Reshaping a nanobody against tellurite resistance protein TerB

The surface that this nanobody covers on TerB, a tellurite resistance protein from Cytophagales, is mostly helical. It joins an acidic stretch near the start of the chain to a short loop and a later helix, where small alanines sit among charged side chains.

Target sequence, possibly one domain of the protein: MIEEFENLREDEIEVLVNAPVHVAILIAGADGNIDKSERKEAIEVARSKQSRAREQLVDYYKLVGESFEEKFNSMIDSLPEDAEERNKAITAELRKLNFILPKVDKNFAVKLYASLKDLAKKIAEASGGILGYLSVSYEEAKLIELKMINDPNA

Starting nanobody: DVQLVESGGGLVQAGGSLRLSCAASGFTSPFAVLYWGRQAPGKGREWVSFIIGDGGTTAYASSVKGRFTISRDNAKNTLYLQMNNLKPEDTALYYCAKDYTLPFAEIESWGQGTQVTVSS

Computed backbone of the complex, before any changes:
């Protein structure tokens, strides 16, 4: 059990562990279908981020990484094909974090939120363009700030 | 544990309507994702609709969008599926299920199902 999860219910822990998968699918599929090439790119971006995790996030991303690829592929197959419907559903899942992040250590919550936004940005850069947000699609640009999640540093 | 019991199926003419119910008992997480799925004869299971949490964010498979409406009555702890303009291809065993989050490939619990048969 990760120390940061000690005050959380099982369903709350599951939401936290699935959050990077939800972010990855949200951004990779922001404006349409997620083809096999895009799936592979998103998984590789997430692996790179997981392997570079530091300090308080190391154990969290280790846990996430145990099932990330399996969950990513399974979730795509069970979510709406229509991007608008899919984005709405994933946004509802990510909003659950607003009830969870206040229950964990504030430093952990702040770093986690920043880490999820960094993941979103990296996937958008890999799927939508070569450099910077000039290559990021309009739909990805709206979503990469993850504004459905309250900033725990506020 | 949550126990799920489906009801409301039956035989109906094409163009008709049915309302399915799924009575849930036991603890239901405020994060719960509640599903309707179906399995037609000789085919795999397909998801039909789901509703996320108490807030009521819903989604529908493209084959039923605009014809089916999922809803939840929290006071009765009951999930509903209103099916309008039914077609023969809607013939299937309909079941409800629950999970904590998406994804739901291996759902925590499944109901026994209720048969819907749409005659042409």
């Amino acid at each position: 059990m990760i120390e940061e999860f000690e005050n959380l219910r099982e369903d709350e822990i599951e939401v936290l562990v699935n959050a990077p998968v939800h972010v990855a699918i949200l951004i990779a599929g922001a404006d349409g279908n997620i083809d096999k090439s895009e799936r592979k790119e998103a998984i590789e971006v997430a692996r790179s981020k997981q392997s570079r995790a530091r300090e308080q996030l190391v154990d969290y991303y280790k846990l996430v990484g145990e099932s990330f690829e399996e969950k990513f592929n399974s979730m795509i197959d069970s979510l709406p094909e229509d991007a608008e419907e899919r984005n709405k559903a994933i946004t509802a899942e990510l909003r659950k974090l607003n009830f969870i992040l206040p229950k964990v250590d504030k430093n952990f919550a702040v770093k986690l939120y920043a880490s999820l936004k960094d993941l979103a940005k990296k996937i958008a850069e890999a799927s939508g363009g070569i450099l910077g947000y000039l290559s990021v699609s309009y739909e990805e640009a709206k979503l990469i700030e993850l504004k459905m999640i309250n900033d725990p540093n506020a | 544990d949550v126990q799920l019991v489906e009801s409301g199926g039956g035989l109906v003419q094409a163009g008709g309507s049915l309302r399915l119910s799924c009575a849930a008992s036991g603890f239901t997480s405020p994060f719960a994702v509640l599903y309707w799925g179906r399995q037609a004869p000789g085919k795999g299971r397909e998801w039909v609709s789901f509703i996320i949490g108490d807030g009521g964010t819903t989604a529908y498979a493209s084959s039923v969008k605009g014809r089916f409406t999922i809803s939840r009555d929290n006071a009765k702890n009951t999930l509903y599926l209103q099916m309008n303009n039914l077609k023969p291809e809607d013939t299937a065993l309909y079941y409800c299920a629950k999970d904590y989050t998406l994804p739901f490939a291996e759902i925590e619990s499944w109901g026994q199902g209720t048969q819907v048969t749409v005659s042409s």

None of these binders was made or tested, so all structures and effects on binding are predictions.

In the starting model, the nanobody's first binding loop, CDR1, lies by target Asp11 and Lys96. CDR2 covers target Lys88, Ala89 and Ala92, while CDR3 reaches from target Glu14 and Asn18 across to Met75 and Ser78. Each mutant is built from, and compared with, the incumbent, meaning the best design up to that point.

1. F31Y in CDR1, A59W in CDR2 and T101Y in CDR3 make a mutant that is far less likely to bind, by the model. In the incumbent, Phe31 nestles among target residues including Val15, Phe99 and Ile100, Ala59 grazes target Pro80 and Glu85, and Thr101 hydrogen-bonds to target Asn18. Every replacement adds bulk, so crowding is plausible, but the mutant cannot be placed reliably enough to check. The starting design stays.

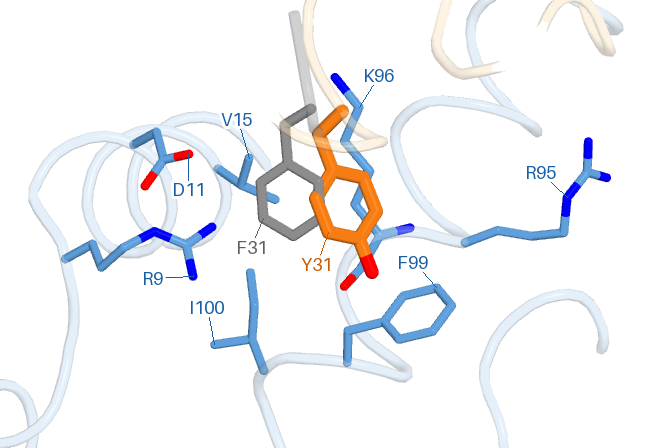
F31Y laid onto the incumbent's pose, with the old side chain gray, the new one orange, and target residues including Asp11, Val15, Lys96 and Phe99 blue. In every panel, a dashed line is a polar contact in that particular model; the discussion ignores those that don't recur across predictions.

2. F31I with P103A in CDR3 is predicted to be neutral and is not kept. Binder Ile31 holds on to target Asp11, Glu12 and Lys96 but falls short of Val15, Phe99 and Ile100, while Ala103 meets target Met75 as proline did. Binder Ile52 gains target Glu93, and Thr101 loses its contacts. The ring at position 31 appears dispensable.

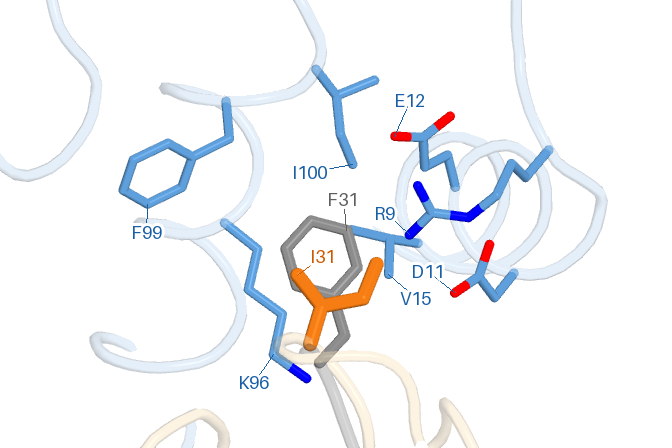
F31I beside target Asp11, Glu12, Val15, Lys96 and Phe99.

3. With T101W and F104H, both in CDR3, the nanobody is expected to be a much weaker binder, so the incumbent stands. Binder Thr101 had fitted against target Glu14, Val15 and Asn18, and Phe104 against target Ser78. No trustworthy arrangement emerges for the mutant. Tryptophan may be too large for a site that takes a small hydroxyl side chain, though histidine could share the blame.

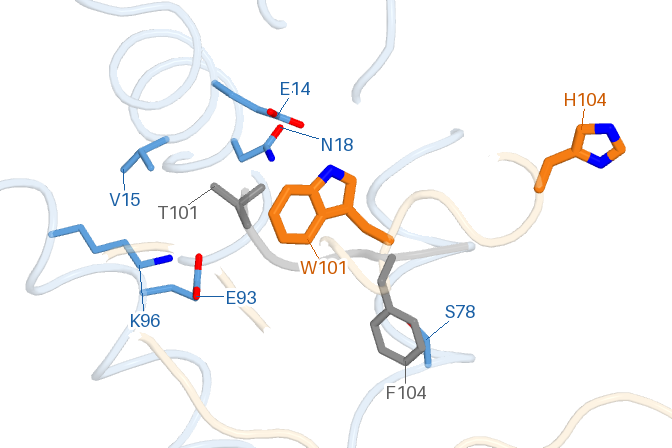
T101W and F104H laid onto the incumbent's pose, near target Glu14, Val15, Asn18 and Ser78.

4. The pair F31L and F104P is predicted to be beneficial and gives a new incumbent. Binder Leu31 retains the contact and backbone hydrogen bond with target Lys96 but sheds phenylalanine's other contacts, and Pro104 only brushes target Ser78. The gains lie in CDR2, where Asp54 meets target Ala92 and forms a salt bridge to Arg95, and Ala59 settles against target Glu85. Smaller side chains may let the whole nanobody seat differently, although neither replacement can take the credit alone.

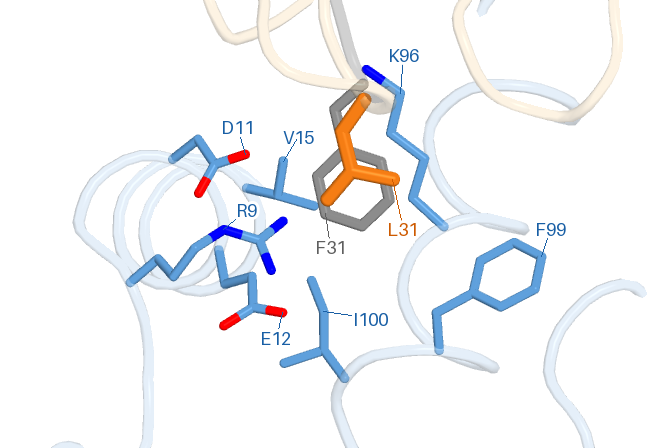
F31L with target Asp11, Glu12, Val15, Lys96 and Phe99.

5. S29R and L31W, both in CDR1, are predicted to be strongly deleterious and are dropped. The incumbent hydrogen-bonds to target Asp11 through Ser29 and to target Lys96 through the backbone of Leu31, whereas the mutant's placement is uncertain. Arginine would seem to suit an acidic patch, but a matching charge helps only if the loop still fits, and these large side chains may prevent that.

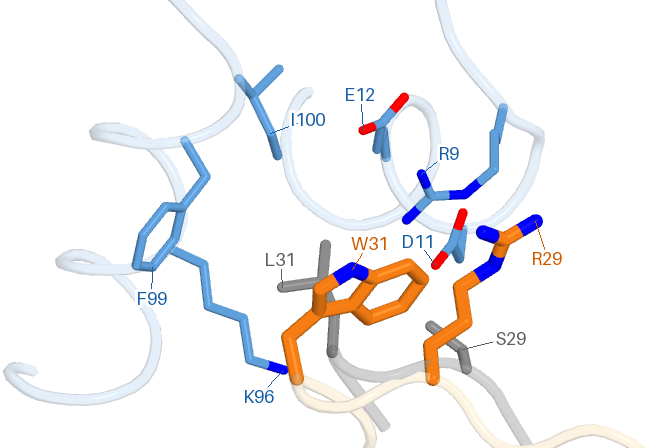
L31W and S29R laid onto the incumbent's pose, among target Arg9, Asp11, Glu12 and Lys96.

6. S29N and L31H leave the nanobody far less likely to bind, by the model, and the incumbent remains. The same contacts with target Asp11 and Lys96 are at stake, and again there is no dependable structure to inspect. These side chains are more modest in size, so the cause may instead be a polar ring at position 31 or altered hydrogen-bond geometry at 29.

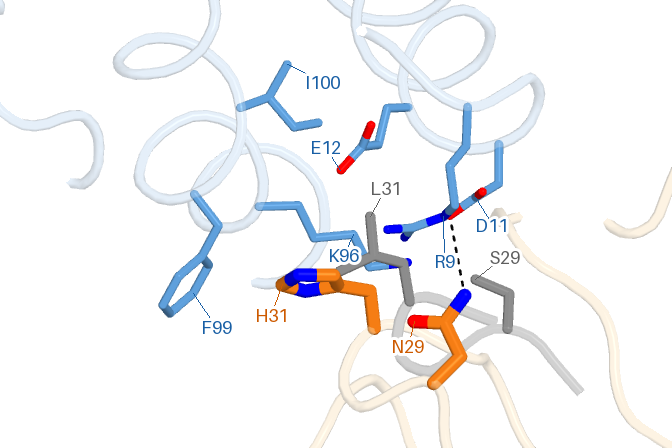
L31H and S29N near target Arg9, Asp11, Glu12 and Lys96.

7. Combining D54S in CDR2 with Y100L in CDR3 is expected to give a much weaker binder, and neither is kept. Serine lacks the charge with which binder Asp54 pairs with target Arg95. Leucine removes the broad ring that binder Tyr100 lays along target Glu10, Asp11 and Glu14. Either loss could matter, but the model finds no convincing fit from which to judge.

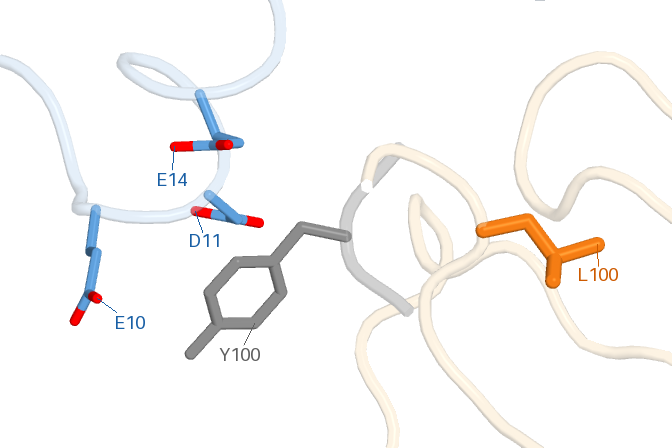
Y100L laid onto the incumbent's pose, beside target Glu10, Asp11 and Glu14.

8. S29Y alone is predicted to be deleterious, so serine stays. Tyrosine still touches target Asp11 but no longer hydrogen-bonds to it. Farther away, binder Thr58 loses its backbone hydrogen bond to target Lys88, and binder Ala59 and Tyr60 lose their hold on target Glu85. A large residue at one edge of the interface seems able to shift another edge out of place.

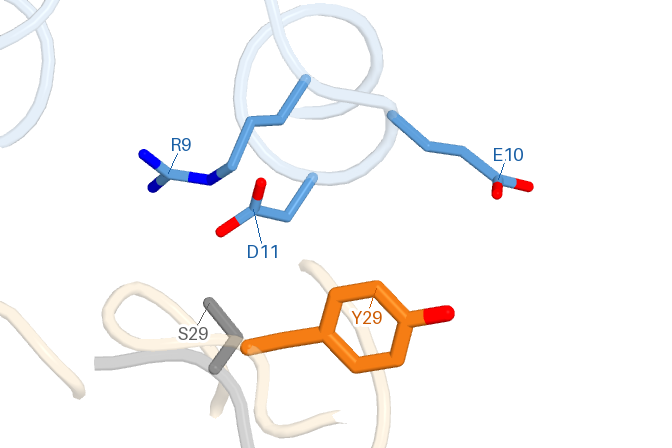
S29Y next to target Arg9, Glu10 and Asp11.

9. G55E in CDR2 makes the nanobody more likely to bind, by the model, and is carried forward. Glycine had no lasting contact, whereas glutamate lies against target Arg95 and forms a salt bridge with it. Binder Asp54 gives up its own bridge to that arginine and its contact with target Ala92, and Ser29 sits less closely against target Asp11. The longer acid, one position along, is probably a better placed partner for the positive charge.

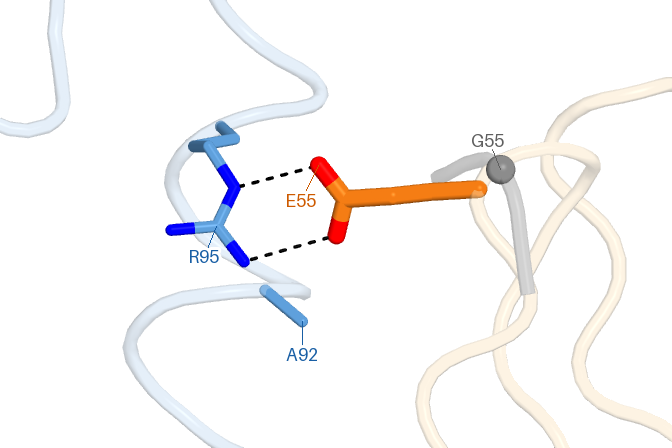
G55E with target Ala92 and Arg95.

10. The CDR3 replacements T101S, P103G and E106S yield what is expected to be a stronger binder, the new incumbent. Binder Ser101 preserves threonine's contacts with target Glu14, Val15 and Asn18 and adds a hydrogen bond to Glu93. Gly103 largely withdraws from target Met75, Ser78 and Leu79, while binder Pro104 closes onto Ser78. Ser106 has no steady partner, though removing a negative charge may help against an acidic target. The separate contributions are unresolved.

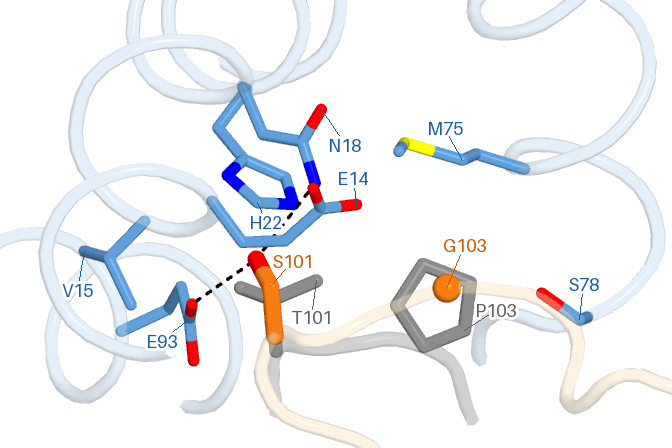
T101S and P103G among target Glu14, Asn18, Met75, Ser78 and Glu93.

11. A105L in CDR3 is predicted to be neutral and is not adopted. Neither alanine nor leucine makes lasting contact with TerB, and the neighboring binder Pro104 loses touch with target Ser78. A larger hydrophobic side chain presumably offers little when it has no surface to bury itself against.

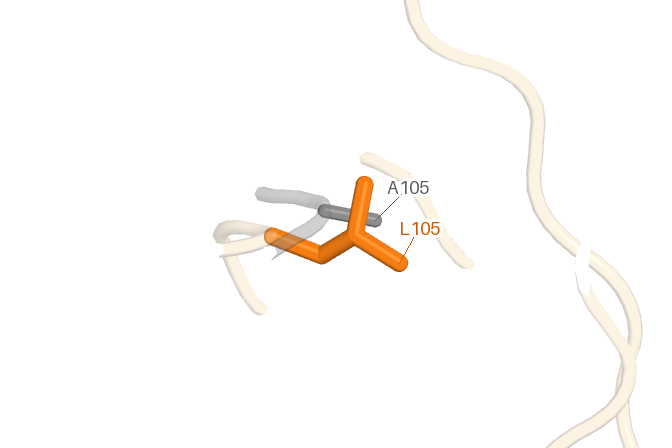
A105L, with no target residue close enough to be drawn.

12. A mutant carrying P30F in CDR1 and D54S and T57V in CDR2 is about as likely to bind as the incumbent, by the model, and does not replace it. Binder Phe30 newly reaches target Phe99. Val57 rests on target Lys88 and Ala92 just as the similarly shaped threonine did, suggesting that the hydroxyl is unnecessary. Position 54 has no steady contact before or after, which may be why it can lose its charge here.

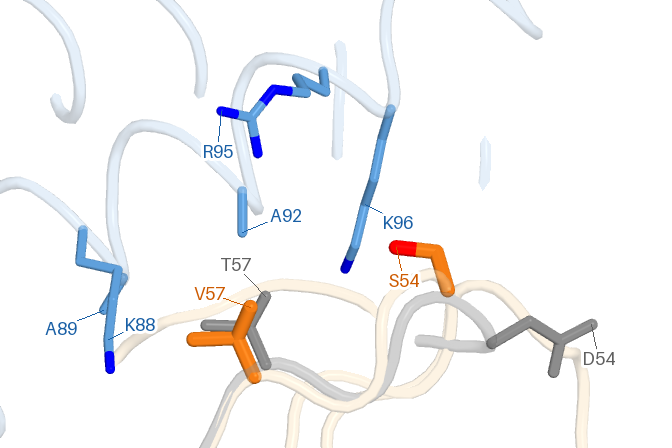
T57V and D54S near target Lys88, Ala92 and Arg95.

13. P30F, D54S and Y100L together are predicted to be strongly deleterious and are discarded. Binder Phe30 again meets target Phe99, and Ser54 again has no partner. Leu100 keeps target Asp11 and Glu14 but loses Glu10, and binder Pro104 slips off target Ser78. Comparison with the previous mutant casts suspicion on Y100L in this combination, although the two also differ at position 57.

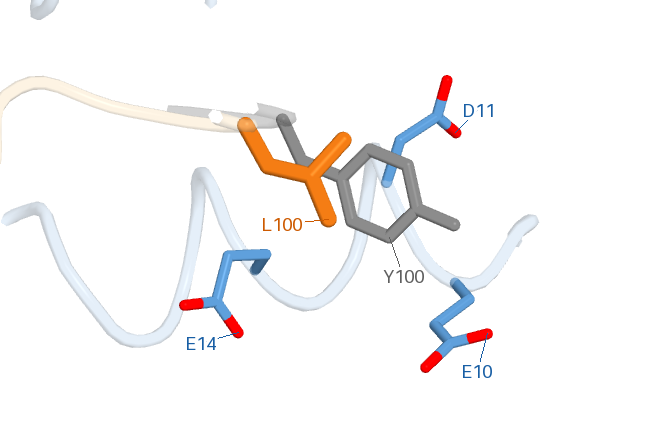
Y100L against target Glu10, Asp11 and Glu14.

14. E55Y, T57Y and G103I are expected to produce a far weaker binder, leaving the incumbent in place. Binder Tyr55 touches target Arg95 and Phe99 and hydrogen-bonds to the arginine's backbone, but the salt bridge is gone. Tyr57 keeps target Ala92 and loses Lys88, while Ile103 reaches target Ser74 and Met75. Binder Tyr100 also loses target Glu10 and Glu14, and Ser101 its bond to target Asn18. The new contacts apparently cannot repay the lost ones.

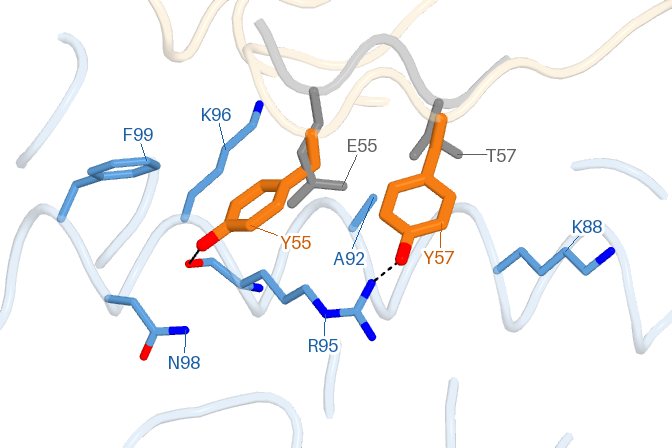
T57Y and E55Y with target Lys88, Ala92, Arg95 and Phe99.

15. For A32N in CDR1 with Y100L, the predicted effect is neutral, and the incumbent stays. Here binder Leu100 retains target Glu10 as well as Asp11 and Glu14. Asn32 skims target Asp11, binder Ser29 gains a hydrogen bond to target Arg9, and Ile52 loses target Ala92. Leucine can thus be tolerated at position 100. Both of its poor showings included D54S, which suggests that its effect depends on the accompanying replacements.

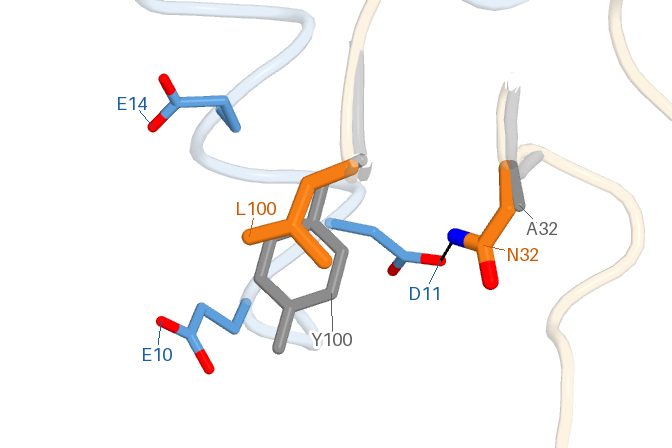
Y100L and A32N beside target Glu10, Asp11 and Glu14.

16. P30F by itself leaves the nanobody about equally likely to bind, by the model, and proline is retained. Phenylalanine reaches target Phe99, which proline did not, but binder Leu102 loses target Ile90 and Pro104 loses target Ser78. The aromatic contact in CDR1 may be offset by a looser fit in CDR3.

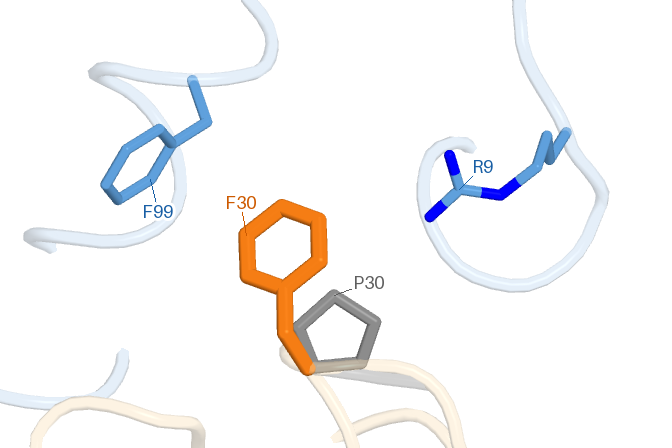
P30F near target Arg9 and Phe99.

17. The set T57V, S101T and G103M is predicted to be deleterious and is not kept. Binder Val57 preserves the old contacts, and Met103 spreads over target Lys71, Ser74 and Met75. Thr101, however, touches only target Glu14, without serine's hydrogen bonds to Asn18 and Glu93. Binder Leu102 loses its backbone bonds to target His22 and Glu93, and Tyr100 loses target Glu10. Damage to this polar network probably outweighs the gains, which include contacts from binder Leu31 and Trp47.

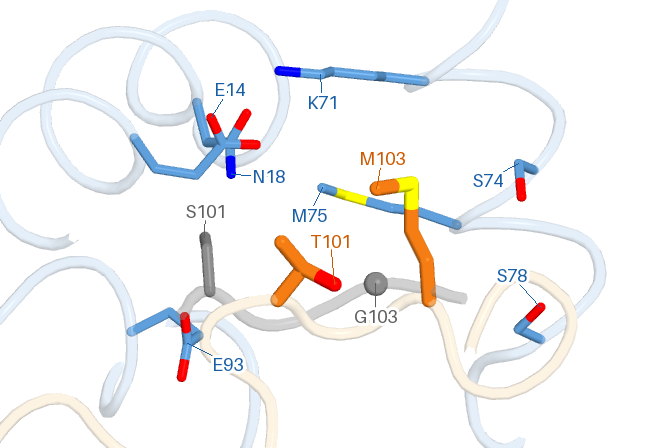
S101T and G103M among target Glu14, Asn18, Ser74, Met75 and Glu93.

18. With Y100K, G103M and P104G, the nanobody is expected to be neither a stronger nor a weaker binder, and the incumbent holds. Binder Lys100 covers the same acidic residues as tyrosine and adds a salt bridge to target Glu10. Met103 lies on target Met75, Ser78 and Leu79, perhaps making up for the surface vacated by Pro104. Binder Ser101 trades its bond to target Glu93 for one to Glu14, while binder Asp99 comes near that same Glu14, a repulsion that may cancel some of the gain.

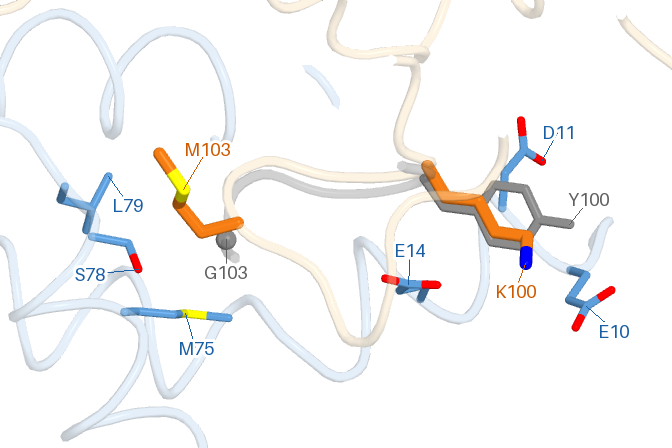
Y100K and G103M with target Glu10, Asp11, Glu14, Met75, Ser78 and Leu79.

The best design overall is mutant 10, which carries F31L, G55E, T101S, P103G, P104 in place of the original phenylalanine, and E106S. By the model it is far more likely to bind than the starting nanobody, and its interface is predicted with confidence.

Final sequence: DVQLVESGGGLVQAGGSLRLSCAASGFTSPLAVLYWGRQAPGKGREWVSFIIGDEGTTAYASSVKGRFTISRDNAKNTLYLQMNNLKPEDTALYYCAKDYSLGPASIESWGQGTQVTVSS

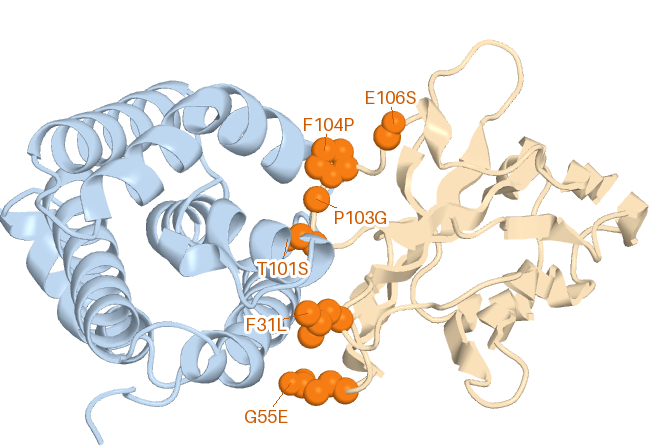
The whole final complex, with the target pale blue, the binder pale orange and the side chains that differ from the start as orange spheres.

The predictions favor a CDR3 anchored by hydrogen bonds. A small hydroxyl side chain, Ser101, reaches target Asn18 and Glu93, while binder Leu102 bonds through its backbone to target His22 and Glu93 and rests against Leu79, Ala89 and Ile90. Position 100 does best when it spans target Glu10, Asp11 and Glu14, as tyrosine does and as lysine or leucine can in some combinations. Binder Gly103 with Pro104 suits the surface around target Met75 and Ser78, though methionine followed by glycine is tolerated alongside Lys100.

In CDR2, the clearest predicted preference is for glutamate at position 55, facing target Arg95. Binder Phe50, Ile52 and Thr57 supply nonpolar contact over target Ala89 and Ala92, supported by framework Trp47 at target Pro80 and framework Lys65 paired with target Glu85. In CDR1, the predictions favor serine at 29 to hydrogen-bond with target Asp11, and a medium aliphatic residue at 31 beside target Lys96.

They disfavor tyrosine at 29 and, on the evidence of combined replacements only, aromatic rings at 101, larger or more polar rings than phenylalanine at 31, and D54S together with Y100L. Added bulk brings no predicted benefit when it finds no partner or comes at the cost of the existing hydrogen bonds and salt bridge.